Side-chain replacements in a nanobody designed against a Senegalimassilia YraN family protein

Target (YraN family protein, possibly a single domain of it): MVGIDTQHEAEGIAARFLTRHGYEIIARRWRCPSGTADIIARDSEELVFAGVAASRKAHPAARPVDSEKRARLESVAAAFTSRYDAECIPFRFDVVSVVIYDGSDRAMIRHHINALG

Starting nanobody (VHH): EVQLVESGGGLVQPGGSLRLSCAASGGTSSTNIMGWFRQAPGKEREFVAAINTGSGNTAYADSVKGRFTISADNSKNTAYLQMNSLKPEDTAVYYCAKRVSGFTYDWGQGTLVTVSS

A model of the two together, with the target as the first chain:
């Protein structure tokens, strides 16, 4: 529900946050016919598909993932892993919630590991 | 639902070897990805190895690279894990897994491997 500039800013913040916490960023805004993965990263031995939930209000909780969104995310993960010969690597879905405050370089970040499981 | 039956676990001395087998039967709507996870007492289940039985591509956890080898015999719908140079740290229940979809696996009942002097 935020503008694309805010979403892209939040994605940059989330990627830097993940990098600082030891994740390797593999791709950003990876597109396929089934949809887009905001961030694809590696957590040691697991691929992490991270959705970025951006807000300019104090909105700490990520929305629940319904069955239709889950199916779309599974299709995007299948497409990525097939294209890059990574089907054997286990993968999960995380959510990174980012609240961006006007007039500040600071953001509030929450990392919800394994949001589908 | 895919049925997975593990065998080959047991007690072995450090430096020894074991070969685990996992026979798959039944089920529909599954991928070609078969693999092994393990769970030591008090720890979370962790990835060990996987194979794409169609392409032959493999992946291994860093802790087992060079010591464990995964293979498959498609005529028997069976995956194998050859475990060499076993260490006490390899002691765990080993679970065969087959990926049904992107984020979902079917699991075997597990086979215990104990590495002890």
């Amino acid at each position: 529900m935020v503008g694309i500039d805010t979403q892209h800013e939040a994605e940059g913040i989330a990627a830097r946050f993940l990098t600082r916490h030891g994740y390797e960023i593999i791709a950003r805004r990876w597109r396929c016919p089934s949809g887009t993965a905001d961030i694809i990263a590696r957590d040691s031995e697991e691929l992490v598909f991270a959705g970025v939930a951006a807000s300019r209000k104090a909105h700490p909780a990520a929305r629940p993932v319904d069955s239709e969104k889950r199916a779309r995310l599974e299709s995007v993960a299948a497409a990525f892993t097939s294209r890059y010969d990574a089907e054997c690597i286990p993968f999960r879905f995380d959510v990174v919630s980012v609240v961006i405050y006007d007039g500040s370089d600071r953001a509030m970040i929450r990392h919800h590991i394994n949001a589908l499981g | 639902e895919v049925q997975l039956v593990e065998s080959g676990g047991g007690l072995v001395q450090p430096g020894g070897s074991l070969r685990l087998s996992c026979a798959a039967s039944g089920g529909t709507s599954s991928t070609n990805i078969m693999g092994w996870f393990r769970q030591a007492p008090g720890k979370e289940r962790e990835f060990v190895a996987a194979i794409n039985t169609g392409s032959g591509n493999t992946a291994y956890a860093d802790s087992v690279k060079g010591r464990f080898t995964i293979s498959a015999d498609n005529s028997k719908n069976t995956a194998y894990l050859q475990m060499n140079s076993l260490k006490p740290e390899d002691t765990a229940v080993y679970y065969c897994a087959k990926r049904v979809s992107g984020f979902t696996y079917d699991w075997g009942q597990g086979t215990l491997v104990t590495v002890s002097s």

The site spans helical target residues from R70 to T81, a loop from A86 to P90, strand residues F49 and F91 to F93, and E45 and L116. At the start, binder F103 in CDR3 lies against target E74, F91, R92, F93 and L116, while binder R99 hydrogen-bonds to the target loop's backbone. CDR1, CDR2 and the framework also meet this loop. Numbering is sequential along each chain and follows no antibody scheme. All structures and binding outcomes here are computed, not measured. Each round is compared with the baseline, the best design up to that point.

Round 1. Together, I51V and T58W in CDR2 are predicted to be helpful, and they enter the baseline. Both positions only graze target C88 before and after, while binder framework residue F37 gains contact with target P90. The benefit may be indirect, and neither replacement can be credited alone.

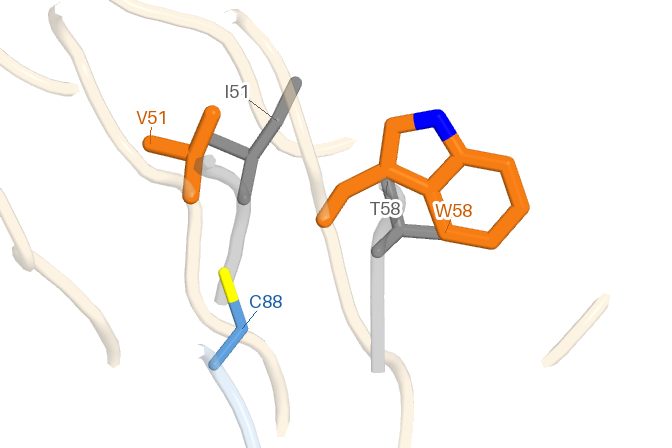
Binder replacements I51V and T58W beside target C88, with old side chains gray, new ones orange and target residues blue. Dashes in these pictures mark polar contacts in a single prediction; some don't hold up in repeat predictions, and the text doesn't count them.

Round 2. With S55M in CDR2 and S101V in CDR3, predicted affinity falls sharply. In the baseline, binder S55 hydrogen-bonds to target E87, and binder S101 brushes target E74. Methionine lacks serine's hydroxyl, which may contribute, but the variant cannot be placed reliably on the target.

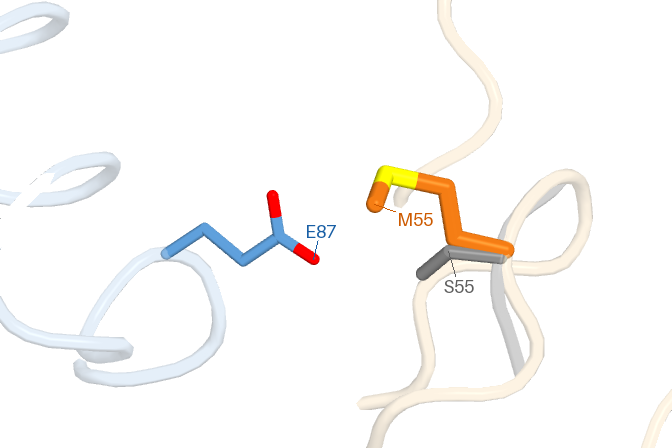
S55M near target E87, with the variant overlaid on the baseline pose.

Round 3. The combination of S55D, A59P and R99L is strongly disfavored by the calculation, and its binding geometry is uncertain. Each replacement has a plausible cost. Aspartate brings negative charge toward target E87, proline may distort CDR2 beside target C88, and leucine cannot reproduce the arginine's hydrogen bonds to the backbone of target E87 and I89.

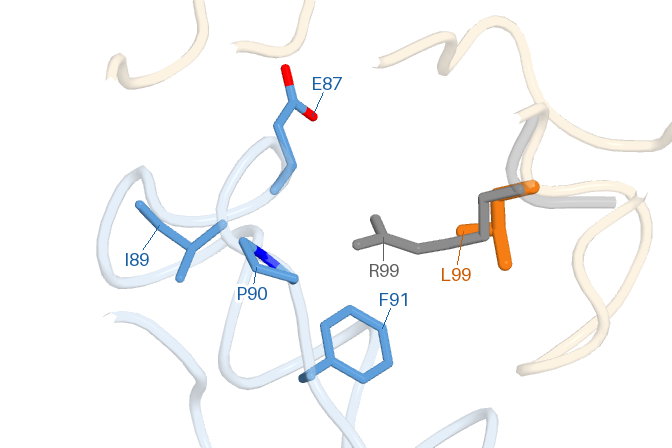
R99L near target E87, I89, P90 and F91, overlaid on the baseline pose.

Round 4. N57G, T104V and Y105K give much lower predicted affinity, with no dependable model of the complex. The first two remove side chains that hydrogen-bond to target E87 and R70, respectively, while binder Y105 only skims target P90 and F91. Lost polar contacts are one possible cause.

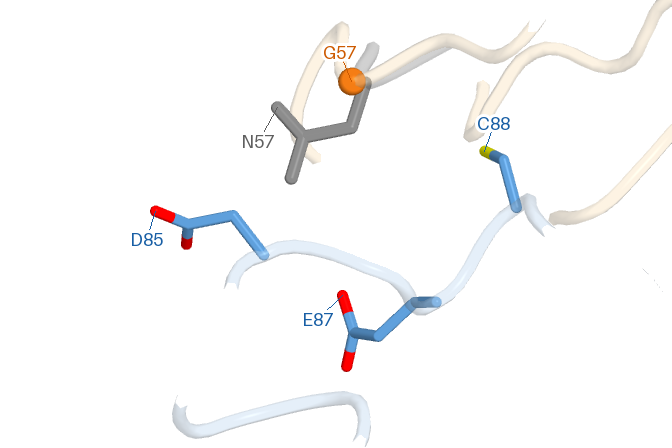
N57G with target D85, E87 and C88.

Round 5. W58I alone is predicted to be harmful, so the tryptophan stays. Either side chain makes only marginal contact with target C88, and the contacts do not explain the difference.

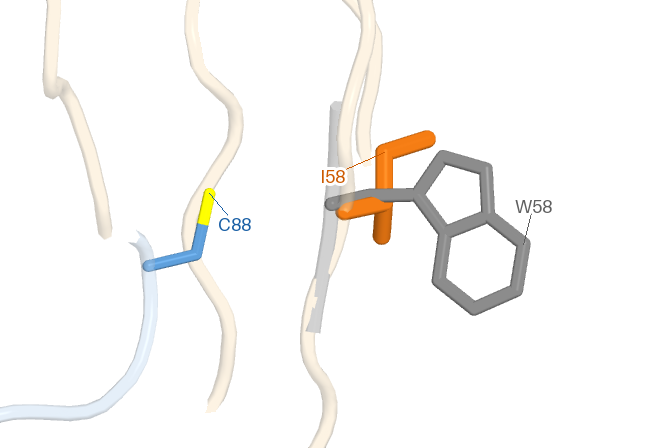
W58I beside target C88.

Round 6. With G54V, S101T and G102W, predicted affinity rises, and all three carry forward. Where binder G102 scarcely reaches the target, W102 covers target A77, A78, T81, E87 and F91 and makes a backbone hydrogen bond to target E74. Binder T101 also hydrogen-bonds to that glutamate, while binder V54 has no consistent contact. Binder F103 gains target F49, although binder R99 leaves target F91 and binder T104 loses its bond to target R70. The indole bridging helix and loop plausibly contributes, but this round does not isolate it.

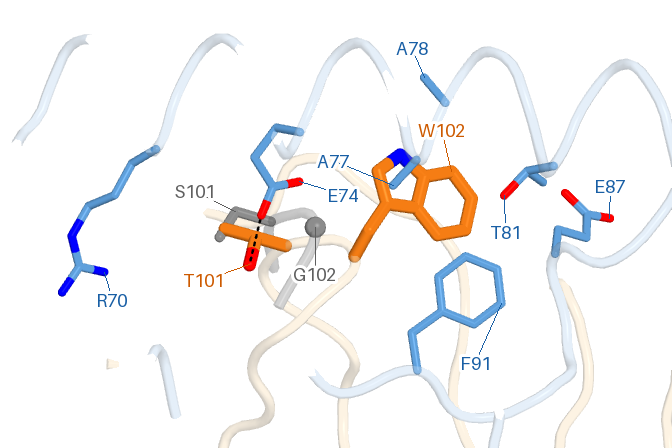
G102W and S101T with target E74, A77, A78, T81, E87 and F91.

Round 7. Pairing W102F with F103Y is predicted to be very harmful. The smaller ring at binder position 102 keeps only target A78 and F91. Binder Y103 hydrogen-bonds to target E74 and still meets F93, but gives up target F49, L73, A77, F91, R92 and L116. New polar contacts apparently cannot make up for so much lost packing.

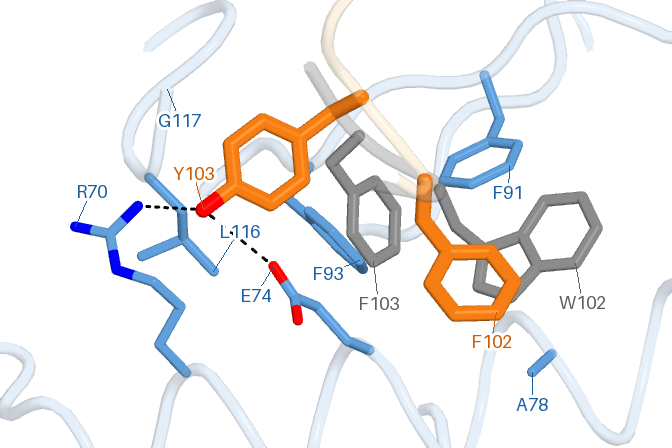
W102F and F103Y with target E74, A78, F91, F93 and L116.

Round 8. The calculation favors I33V in CDR1, which joins the baseline. The shorter side chain rests against target C88 instead of E87. A small hydrophobic group may be better matched to cysteine than to glutamate.

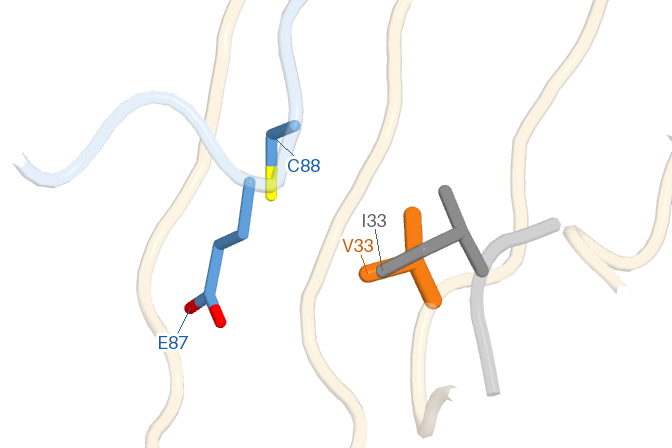
I33V with target E87 and C88.

Round 9. Predicted affinity is lower with T101R. The arginine forms a salt bridge with target E74 but also approaches the positively charged target R70. Neighboring binder W102 loses its backbone hydrogen bond to target E74 and its contact with target A77 and E87. Repulsion and a shifted tryptophan probably outweigh the salt bridge.

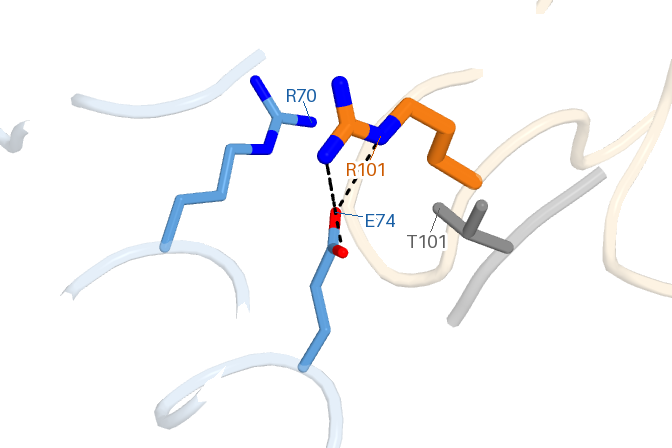
T101R with target R70 and E74.

Round 10. V33I, T101N and F103L together lower predicted affinity greatly. The first undoes the round 8 replacement, and binder N101 lacks threonine's hydrogen bond to target E74. Binder L103 reaches only target R70, E74 and F93, suggesting that leucine fills the hydrophobic patch less completely than phenylalanine.

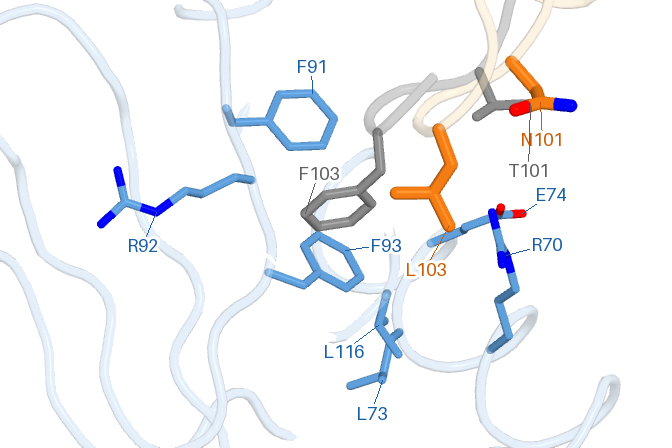
F103L and T101N with target R70, L73, E74, F91, F93 and L116.

Round 11. N57E on its own is strongly disfavored by the calculation. The original asparagine hydrogen-bonds to target E87 without adding charge. Glutamate is modelled with hydrogen bonds to the backbone of target E87 and C88, but it sits near acidic target D85 and E87, making repulsion a likely cause. Binder W102 also loses its backbone bond to target E74.

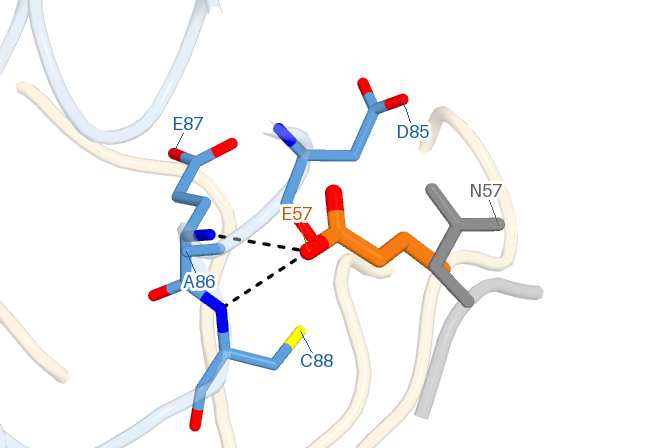
N57E with target D85, A86, E87 and C88.

Round 12. When S55G accompanies F103L, predicted affinity falls steeply. Binder S55 has only a glancing contact with target E87 in this baseline, and glycine has no stable one. Binder L103 loses target F49, L73, A77, R92 and F93, and the hydrogen bonds from binder positions 101 to 103 to target E74 disappear. These losses suggest that F103L is the larger problem, though it is not tested alone.

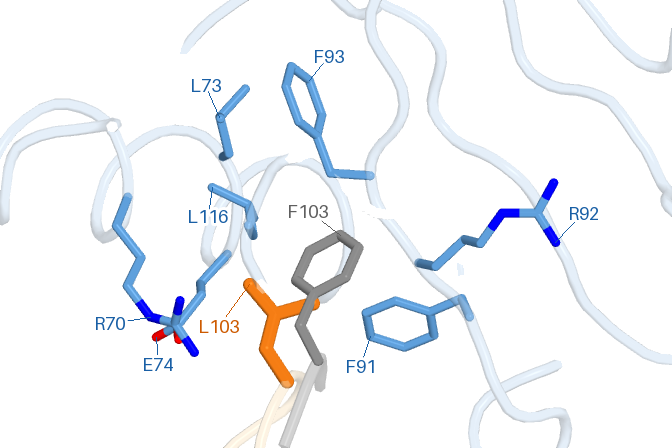
F103L with target L73, E74, F91, R92, F93 and L116.

Round 13. By itself, W102F is predicted to be very harmful. Phenylalanine retains target A78 and F91 but no longer reaches target A77, T81 or E87, and binder positions 102 and 103 both lose their backbone bonds to target E74. This single replacement isolates the value of the tryptophan, whose larger ring system seems necessary to span the surface.

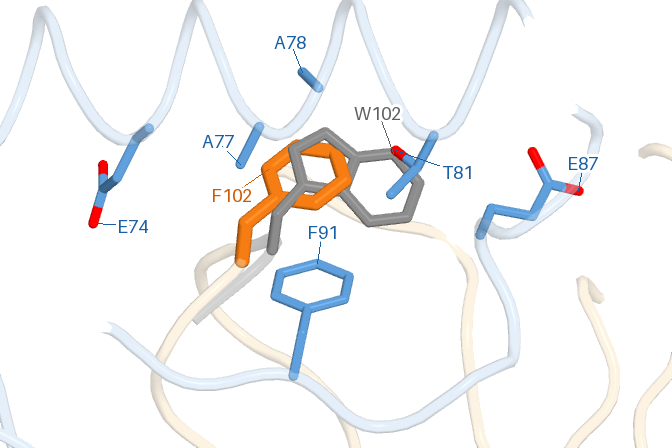
W102F with target E74, A77, A78, T81, E87 and F91.

Round 14. Predicted affinity is far lower for A50L combined with F103Y. Binder position 50 still meets target C88, but binder Y103 picks up target R70 while losing target F49, L73, A77, F91 and R92. Hydrogen bonds to target E74 and I89 are lost as well. The added hydroxyl may fit the nonpolar patch poorly, although crowding by leucine cannot be excluded.

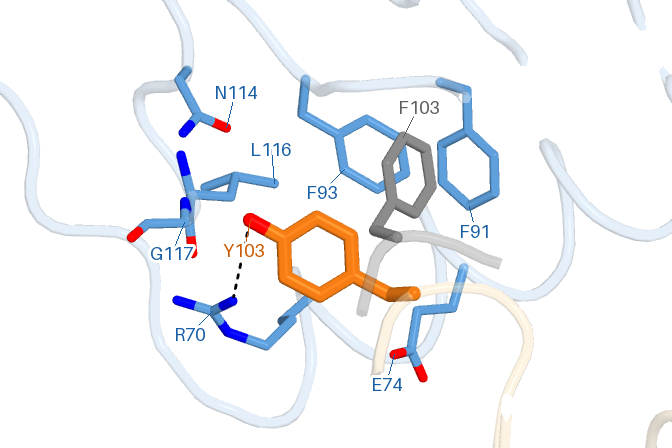
F103Y with target R70, E74, F91, F93 and L116.

Round 15. The calculation strongly disfavors the set W58E, R99Y and F103W, and finds no trustworthy placement for it. Tyrosine removes the guanidinium group that engages the backbone of target E87 and I89, tryptophan may be too bulky at binder position 103, and glutamate adds charge near an acidic target loop. Their effects cannot be separated.

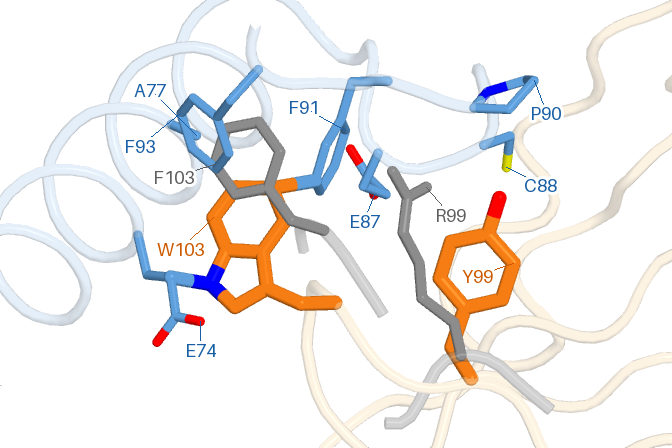
F103W and R99Y with target E74, A77, E87, P90, F91 and F93.

Round 16. V51P with F103P causes a large fall in predicted affinity and leaves the binding mode unresolved. Binder V51 hardly meets target C88, so proline there would more likely disturb the nanobody's fold. At binder position 103, proline removes both the aromatic ring and the backbone NH that presumably bonds to target E74.

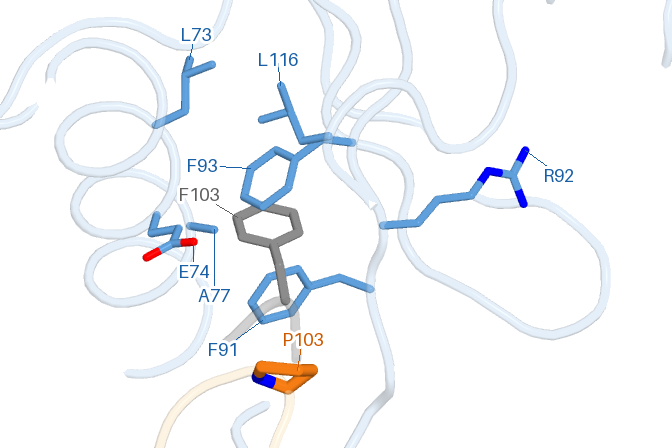
F103P with target L73, E74, A77, F91, R92, F93 and L116.

The best design is the round 8 baseline, which carries I33V, I51V, G54V, T58W, S101T and G102W. Its predicted affinity is far higher than that of the starting nanobody, and its interface is modelled with confidence.

Final nanobody: EVQLVESGGGLVQPGGSLRLSCAASGGTSSTNVMGWFRQAPGKEREFVAAVNTVSGNWAYADSVKGRFTISADNSKNTAYLQMNSLKPEDTAVYYCAKRVTWFTYDWGQGTLVTVSS

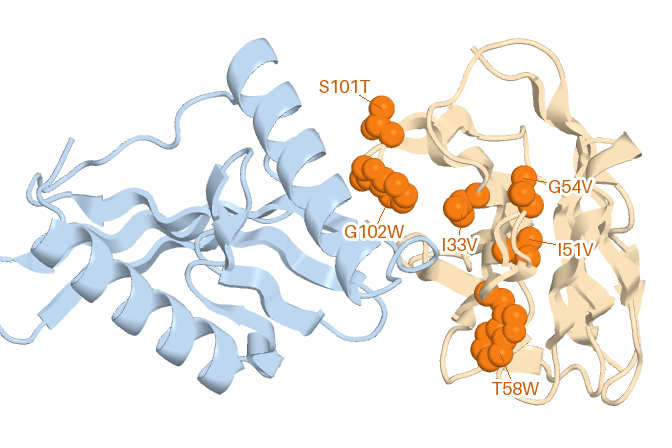
The whole final complex, with the target pale blue, the binder pale orange and side chains that differ from the start as orange spheres.

Against this target, the predictions favor an aromatic pair in CDR3: tryptophan at binder position 102, spanning target A77, A78, T81 and F91, and phenylalanine at 103, against target F49, L73, F91, F93 and L116. The backbone of this pair hydrogen-bonds to target E74, as does a small, neutral threonine at binder position 101. Along the target loop, the favored design uses hydrogen-bond donors, binder N52, N57 and R99, to engage target E87, and small nonpolar residues, binder V33, A50 and A59, to meet target C88. Tryptophan is preferred to isoleucine at binder position 58, for unclear reasons.

The predictions argue against a smaller ring at binder position 102, negative charge at 57 and arginine at 101. They also disfavor every variant that replaces binder R99 or F103 or introduces proline, although that evidence comes only from combined replacements.